Target, a YqgF/RNase H-like domain-containing protein from Bacteria candidate phyla: MTVVLGIDWGSRMLGLAKVSLKENVIFPIGYLQNDGDLYFTLAGIIAQEKISQIVVGLPNKELAIQEKIQAFVKKLQMFVEIPVEYVGEDYTSVEAGAMLSEIQKDGTAYKKTLAKDTVAAMKILERWMMAN

Starting design, a 78-residue minibinder: MSEIERLKKEIEALEKEMEELKEITFELLAEIRKNGDEEEGDKLAKKLYSNVGKIYLDLWQKVQEAKERIEELEEEAQ

The predicted pose of the binder on its target:
Amino acid sequence: MTVVLGIDWGSRMLGLAKVSLKENVIFPIGYLQNDGDLYFTLAGIIAQEKISQIVVGLPNKELAIQEKIQAFVKKLQMFVEIPVEYVGEDYTSVEAGAMLSEIQKDGTAYKKTLAKDTVAAMKILERWMMAN
Amino acid sequence: MSEIERLKKEIEALEKEMEELKEITFELLAEIRKNGDEEEGDKLAKKLYSNVGKIYLDLWQKVQEAKERIEELEEEAQ
């Protein structure tokens, strides 16, 4: 069973989502601060969710940010033995905000755990799924 | 003691456990990496992170739940 972790990397926060390729349903996981807890919580999430592949968003135009994301992936791979693939498109918090507002309209009680970063990670997985 | 004060104390205790776990893990990683067999050392380190990560994640989740509860209580007080 293939479960794919989507990561929206930011210098302050990471957004996380997953998809099971058997069911093709994207689920939010949450967000993490990009701090000293990061690699421990990621290793825990990967083990607990039985993640077998990781997809990370990579902006097309921001070389300095690209380098930071690639450094993050390189360090992450010291902690876990999982293939990482990039999705090379830009996304905006406007897209994430619109998706979050739509969820609230459907009567979802998600107020505090579904951040814009989490929604951005869900969008990364959507884009990856459409390309594969 | 108010529920907010109780939750803040709970967060403080959990975060201390998390820091302690990180410190011990870094010490163990340093010992593992003194191993002359880099491939076996890397495999052992990844197993350590997997097991420690699950414990760490459980503590981290409890902290998030407590923080969310505090936010709810602060909104109710406004």

The site centres on a target helix bearing Asp37, Phe40, Thr41, Gly44 and Ile45, flanked by Leu32 and the segment from Met78 to Glu81. The binder's first helix meets target Asp37 and Phe40, while its second helix spans the site. The structures, and every gain or loss of binding described here, are computational estimates rather than measurements. Each variant is made from and compared with the baseline, the best design so far.

Variant 1 changes binder lysine 22 to proline, lysine 46 to isoleucine, serine 50 to glutamine and lysine 54 to methionine; predicted binding is greatly diminished. In the baseline, Lys22 forms a salt bridge with target Asp37, Lys46 lies against target Met78, Val80 and Glu81, and Ser50 and Lys54 sit by target Ala47. The variant cannot be placed reliably on the target. Proline may distort the first helix, but its effect cannot be separated from the others.

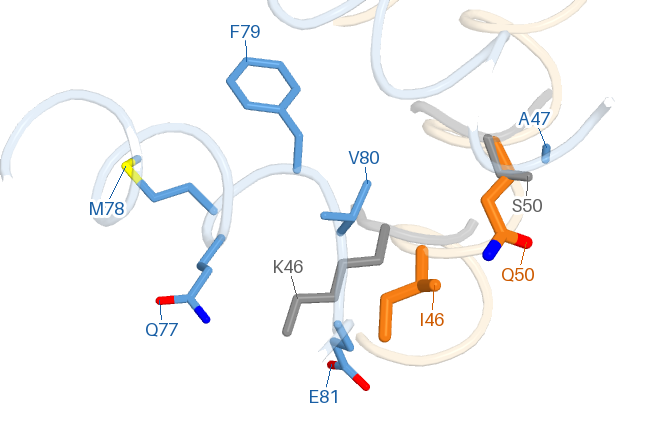
Binder lysine 46 to isoleucine and serine 50 to glutamine, with old side chains in gray, new ones in orange, and target Ala47 and Gln77 to Glu81 in blue. The close-ups each come from a single predicted structure, whose polar contacts are dashed; the text counts only contacts that most of the models share.

After replacement of methionine 18 by valine, serine 50 by alanine, leucine 57 by tyrosine and glutamate 75 by tryptophan, variant 2 is predicted to hold the target far more loosely than the baseline does. Of these binder residues, only Leu57 is substantially engaged, resting on target Gly44, Ile45 and Gln48. No dependable binding mode emerges. Tyrosine may be too bulky so close to the target helix, although it is not tested alone.

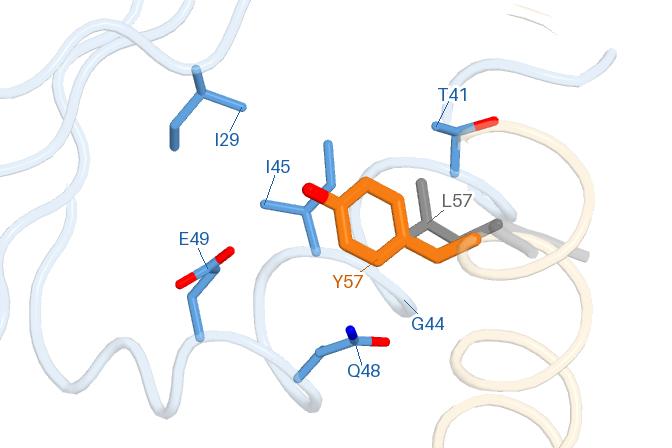
Binder leucine 57 to tyrosine, near target Thr41, Gly44, Ile45 and Gln48.

Following the change of phenylalanine 26 to glutamate, variant 3 is expected to bind more tightly. Phe26, in the binder's first helix, rests against target Phe40, whereas glutamate only grazes it; binder Trp60 meanwhile gains contact with target Asp37. The ring appears dispensable, perhaps because binder Lys22, Thr25, Tyr49, Val52 and Tyr56 already surround target Phe40, and glutamate suits a partly exposed helical position. Glu26 is carried forward.

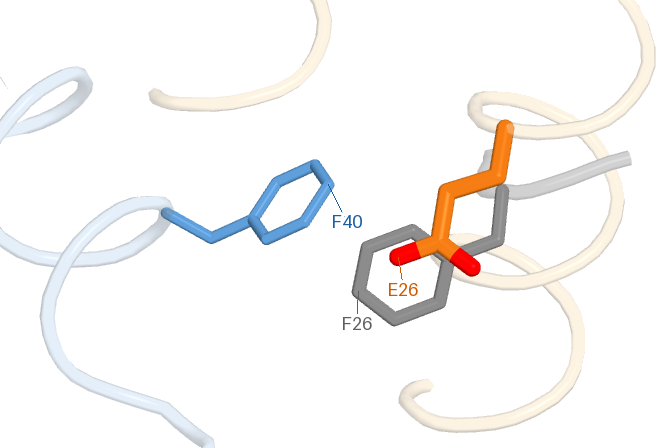
Binder phenylalanine 26 to glutamate, beside target Phe40.

Variant 4 changes tyrosine 56 to histidine; computed binding falls sharply. Tyr56, in the binder's second helix, lies across target Asp37, Phe40 and Thr41 and hydrogen-bonds to Asp37. Histidine touches the same residues but bonds to Thr41 instead, and binder Trp60 loses its contact with target Asp37. The shorter side chain probably cannot reach the carboxylate as the tyrosine hydroxyl does.

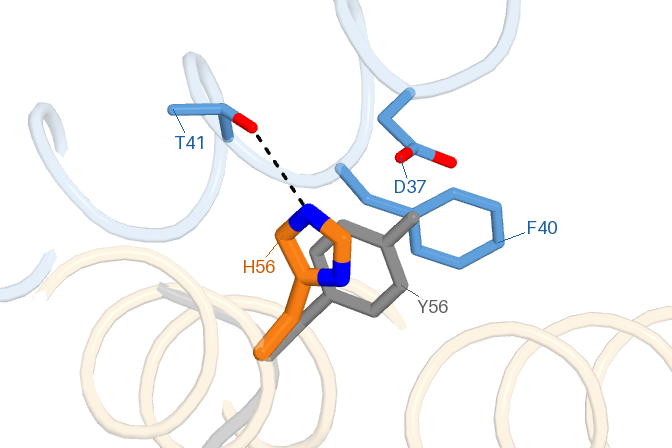
Binder tyrosine 56 to histidine, with target Asp37, Phe40 and Thr41.

After the change of aspartate 42 to serine, variant 5 is modelled as holding on much more loosely than the baseline. Asp42, in the binder's second helix, has no persistent contact with the target, yet the variant has no well-defined bound position. The contacts do not explain this result; an effect on the binder's own fold is possible.

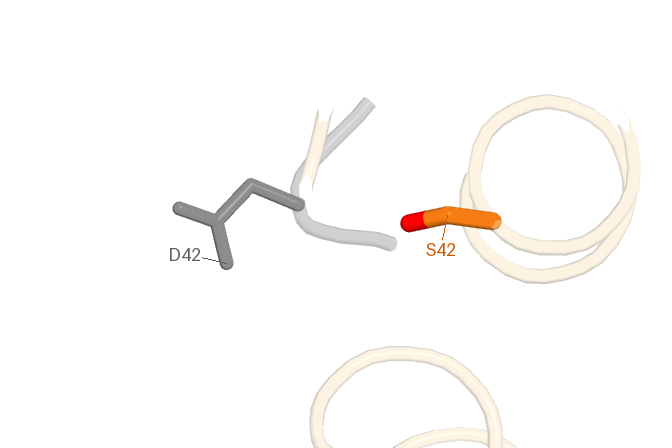
Binder aspartate 42 to serine, with the variant superimposed on the baseline's pose.

Following the changes of valine 52 to threonine, glycine 53 to serine, tyrosine 56 to phenylalanine and leucine 57 to methionine, variant 6 is predicted to bind far less tightly. All four face the central target helix, with binder Val52 against target Phe40 and binder Gly53 skimming target Phe40, Ala43 and Gly44. The new complex is too uncertain to interpret. Added polarity at 52, crowding at 53, loss of the hydroxyl at 56 and altered shape at 57 could each contribute.

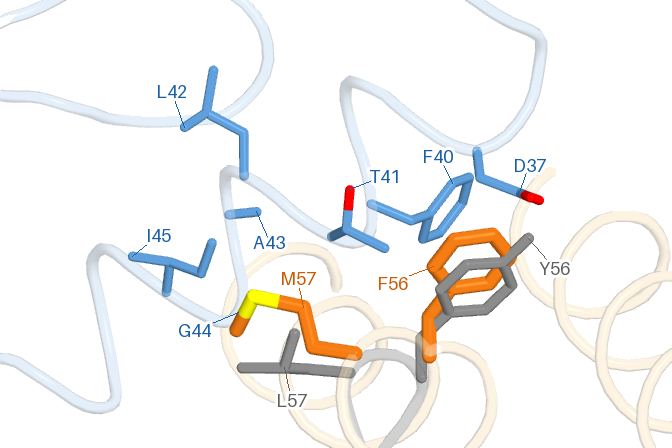
Binder leucine 57 to methionine and tyrosine 56 to phenylalanine, superimposed on the baseline's pose, with target Asp37 and Phe40 to Ile45.

Variant 7 changes asparagine 35 to glutamate; predicted binding is strongly reduced. Neither side chain at this first-helix position engages the target steadily. Elsewhere, binder Lys22 loses a hydrogen bond to the backbone of target Gly36, and binder Trp60 parts from target Asp37. This suggests an indirect shift in how the binder sits, though its cause is unclear.

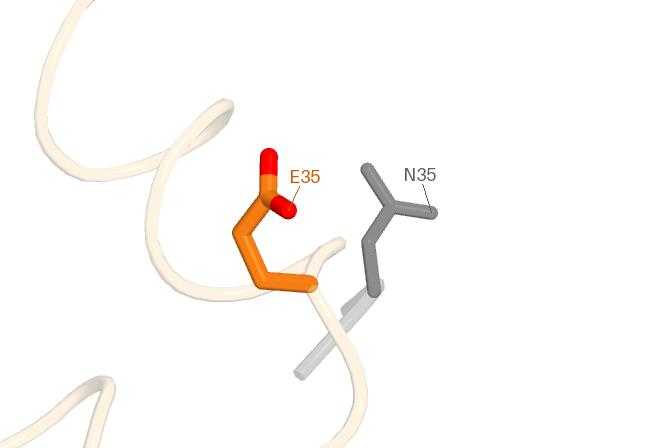
Binder asparagine 35 to glutamate, with no target residue near enough to draw.

After the change of glycine 53 to proline, variant 8 is expected to grip the target much more weakly than the baseline does. Binder Gly53 lightly touches target Phe40, Ala43 and Gly44, and no reliable arrangement is found with proline. Proline lacks the backbone amide hydrogen that a helix needs, so it plausibly bends the second helix or crowds this close approach.

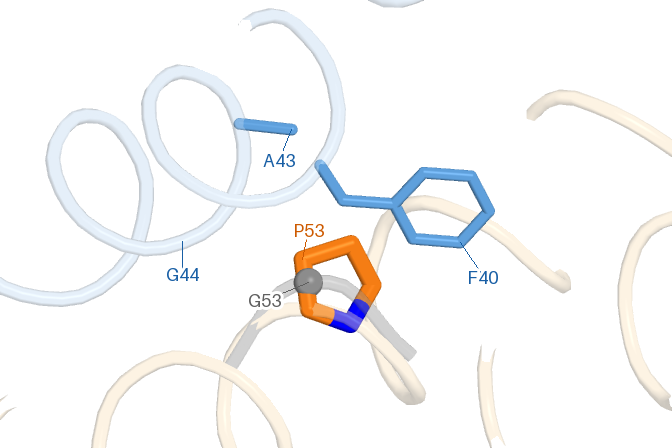
Binder glycine 53 to proline, opposite target Phe40, Ala43 and Gly44.

Following the change of lysine 46 to arginine, variant 9 is computed to bind far less tightly. Binder Lys46 lies along target Met78, Val80 and Glu81 and, in this baseline, hydrogen-bonds to the backbone of target Gln77. Arginine gives up Gln77 and Met78 for contact with target Phe79 and a salt bridge to Glu81. Binder Lys22 and Trp60 also lose their respective contacts with target Gly36 and Asp37. The new charge pair apparently does not compensate for the altered fit.

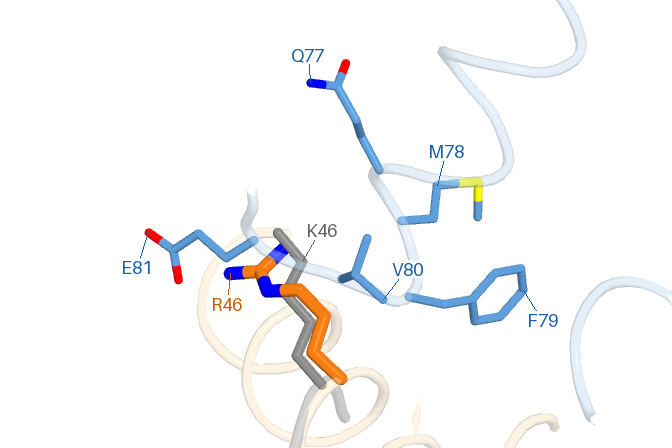
Binder lysine 46 to arginine, with target Gln77 to Glu81.

Variant 10 changes leucine 57 to isoleucine; modelled binding is greatly diminished. In the baseline, binder Leu57 covers target Thr41, Gly44 and Ile45, whereas the variant's placement is uncertain. Since the two side chains match in size and are both nonpolar, shape or helix preference is the likely cause: isoleucine branches next to the backbone and may fit poorly over the shallow surface at Gly44.

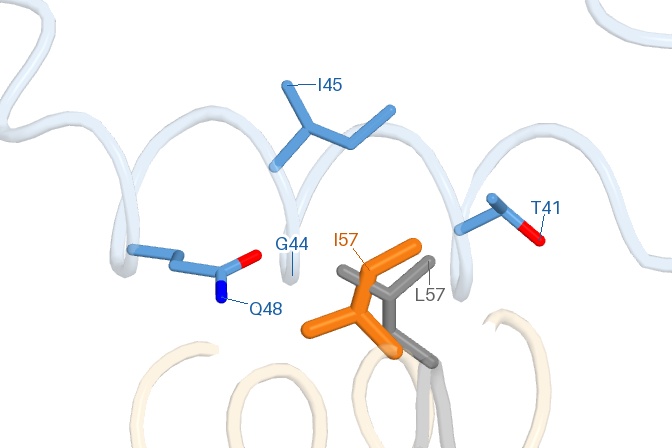
Binder leucine 57 to isoleucine, with target Thr41, Gly44, Ile45 and Gln48.

After the changes of lysine 46 to leucine, serine 50 to isoleucine, tyrosine 56 to histidine and glutamate 68 to tryptophan, variant 11 is predicted to hold on far more loosely than the baseline. These replacements remove the groups that hydrogen-bond to target Gln77 and Asp37 and alter side chains touching target Ala47 and Lys112. No trustworthy complex results. His56 is unfavorable alone and may suffice to explain the loss.

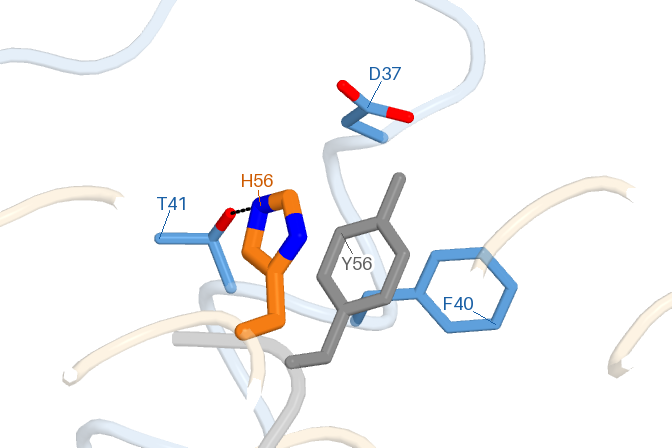
Binder tyrosine 56 to histidine in variant 11, beside target Asp37, Phe40 and Thr41.

Following the changes of lysine 8 to arginine, aspartate 42 to serine, lysine 46 to arginine and lysine 54 to leucine, variant 12 is expected to bind much less tightly. Binder Lys8 and Asp42 make no lasting target contact, while Lys46 meets the target segment around Met78 and Lys54 meets target Ala47. The new contacts cannot be assigned with confidence. Ser42 and Arg46 are each unfavorable alone, and the accompanying replacements do not rescue them.

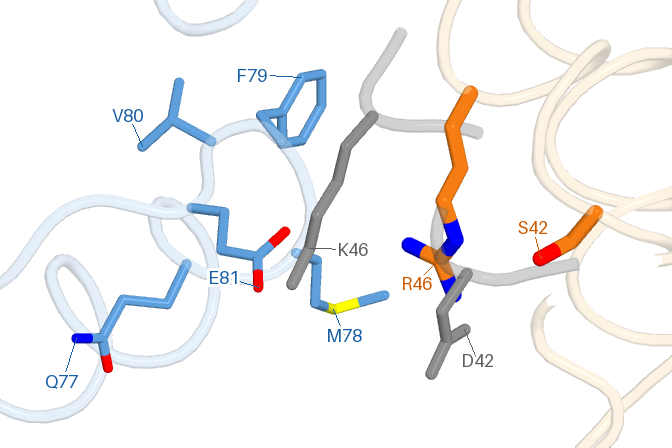
Binder lysine 46 to arginine and aspartate 42 to serine, superimposed on the baseline's pose, with target Gln77 to Glu81.

Variant 13 changes tyrosine 56 to asparagine; predicted binding drops steeply. The binder no longer adopts a clear position on the target. Asparagine can form hydrogen bonds, but it probably lacks both the reach to target Asp37 and the broad ring surface that covers target Phe40 and Thr41. As with histidine, polarity alone seems insufficient.

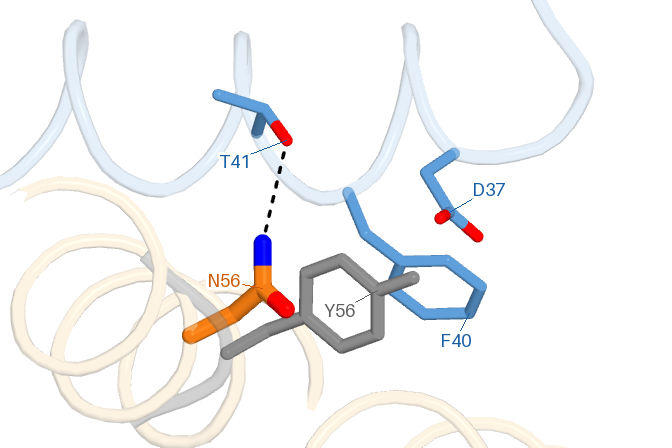
Binder tyrosine 56 to asparagine, with target Asp37, Phe40 and Thr41.

After the change of tyrosine 49 to arginine, variant 14 is computed to hold the target far more loosely than the baseline does. Tyr49, in the binder's second helix, nestles against target Phe40 and Phe79; with arginine, the bound geometry is unresolved. A flexible, charged side chain is presumably a poor substitute within this aromatic cluster.

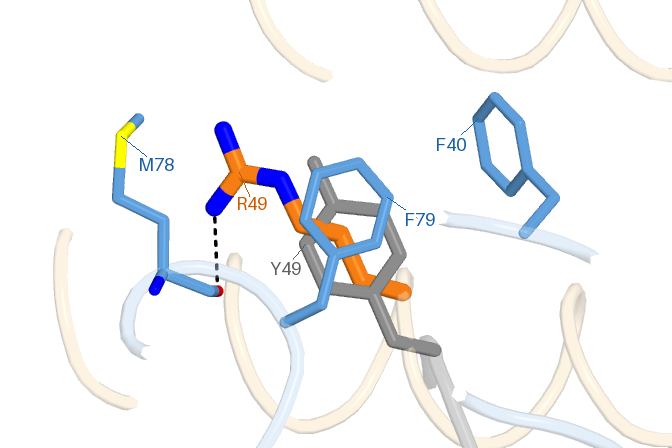
Binder tyrosine 49 to arginine, with target Phe40, Met78 and Phe79.

Following the change of leucine 57 to proline, variant 15 is predicted to bind much less tightly. The replacement removes the side chain covering target Thr41, Gly44 and Ile45, and no convincing complex is obtained. Proline likely also disturbs the helix next to binder Tyr56. Together with the isoleucine result, this suggests a need for leucine's shape and helical preference.

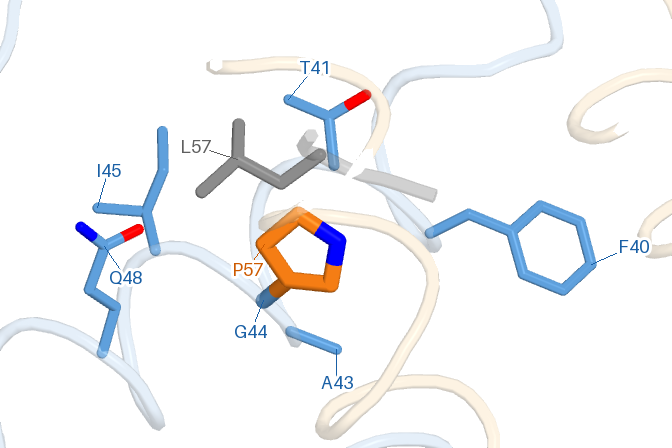
Binder leucine 57 to proline, near target Phe40, Thr41, Gly44 and Ile45.

Variant 16 changes glutamate 15 to lysine; predicted binding is enhanced. Neither residue at this first-helix position contacts the target steadily. Binder Lys22 loses its salt bridge with target Asp37, and binder Lys46 its hydrogen bond to target Gln77, so the contacts do not explain the gain. The charge reversal may ease longer-range repulsion from Asp37, which already has binder Glu19 nearby. Lys15 joins Glu26 in the baseline.

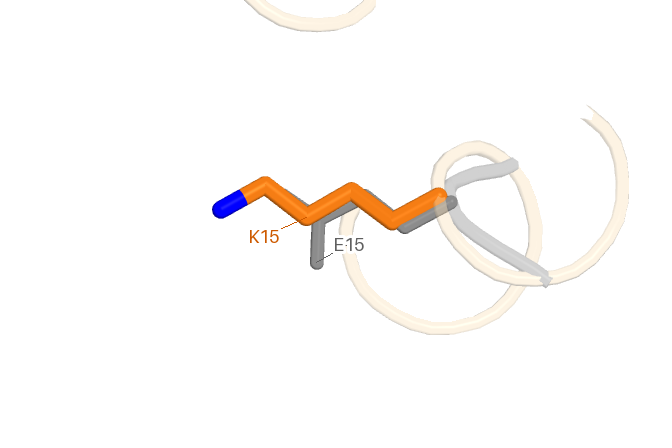
Binder glutamate 15 to lysine, with no target residue near enough to draw.

After the changes of isoleucine 24 to valine, leucine 29 to valine, alanine 30 to glycine and arginine 33 to histidine, variant 17 is expected to hold the target more tightly than the baseline does. None of these first-helix positions has a stable target contact before or after. However, binder Lys46 regains its bond to the target Gln77 backbone and adds contact with target Phe79, and binder Tyr49 reaches target Met78. Smaller side chains may let the second helix settle against this segment, although no single replacement can be credited. All four are carried forward.

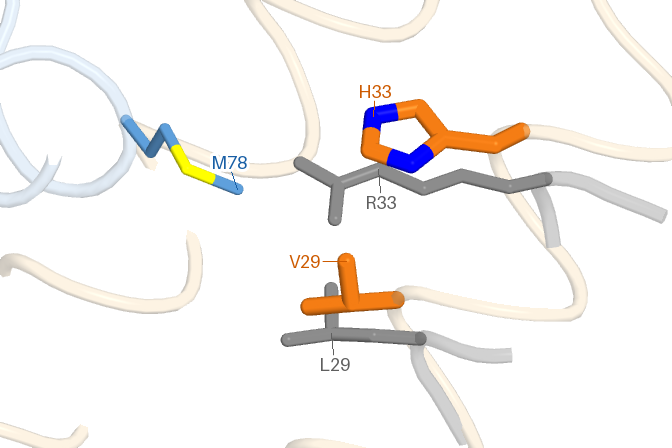
Binder arginine 33 to histidine and leucine 29 to valine, with target Met78.

Following the change of tryptophan 60 to leucine, variant 18 is predicted to bind less tightly. Trp60, in the binder's second helix, spans target Leu32, Asp37 and Thr41, whereas leucine reaches only Thr41. Binder Tyr49 and Tyr56 lose contact with target Met78 and Thr41, respectively. Binder Lys22 recovers its salt bridge to target Asp37 and binder Leu57 touches target Gln48, but these gains apparently do not make up for the broad indole ring. Trp60 is retained.

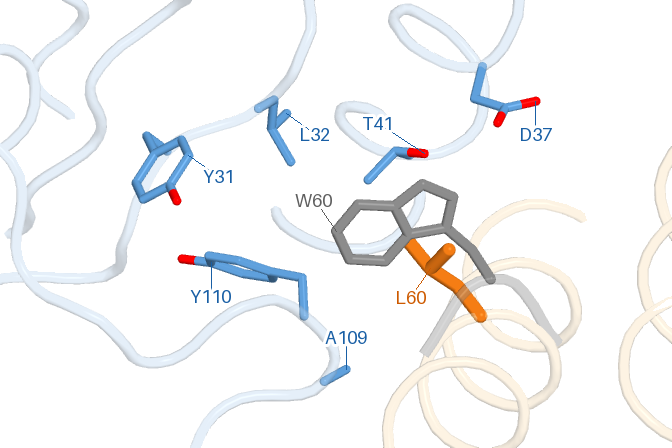
Binder tryptophan 60 to leucine, near target Tyr31, Leu32, Asp37, Thr41 and Tyr110.

The best design overall is variant 17, predicted to bind far better than the starting design. It carries Lys15, Val24, Glu26, Val29, Gly30 and His33, all in the first helix.

Its sequence is: MSEIERLKKEIEALKKEMEELKEVTEELVGEIHKNGDEEEGDKLAKKLYSNVGKIYLDLWQKVQEAKERIEELEEEAQ

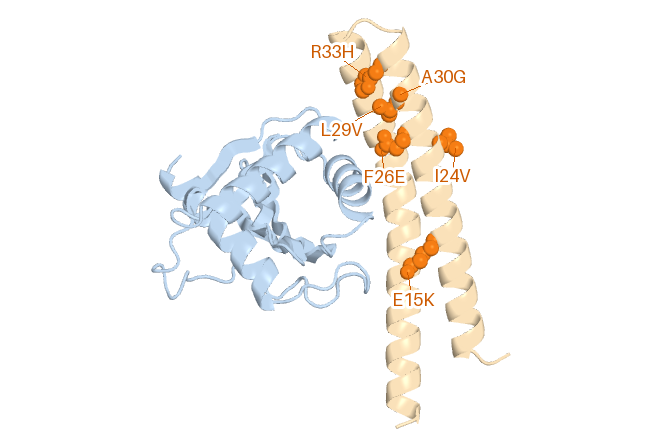
The whole final complex, with the target in pale blue, the binder in pale orange and side chains that differ from the start as orange spheres.

Against this target, the predictions favor a binder helix that presents aromatic and nonpolar side chains to the surface around target Phe40. Binder position 49 suits a tyrosine against target Phe40, Met78 and Phe79, and position 56 a tyrosine whose ring covers target Phe40 and Thr41 while its hydroxyl reaches Asp37. Position 57 suits leucine over target Gly44 and Ile45, and position 60 a tryptophan broad enough to reach target Leu32. At position 46, lysine, lying along target Met78 to Glu81 and bonding to the Gln77 backbone, is preferred to arginine. Binder Lys22, Thr25 and Val52 complete the enclosure of target Phe40.

The predictions disfavor proline in the contacting helix, shorter polar residues at binder position 56, arginine at 49 and even isoleucine at 57. They also favor keeping binder Asn35 and Asp42, despite their lack of steady target contacts. The computed gains come from leaving the second helix intact and adjusting the first, with glutamate at 26, lysine at 15 and, as a group, smaller side chains at 24, 29, 30 and 33.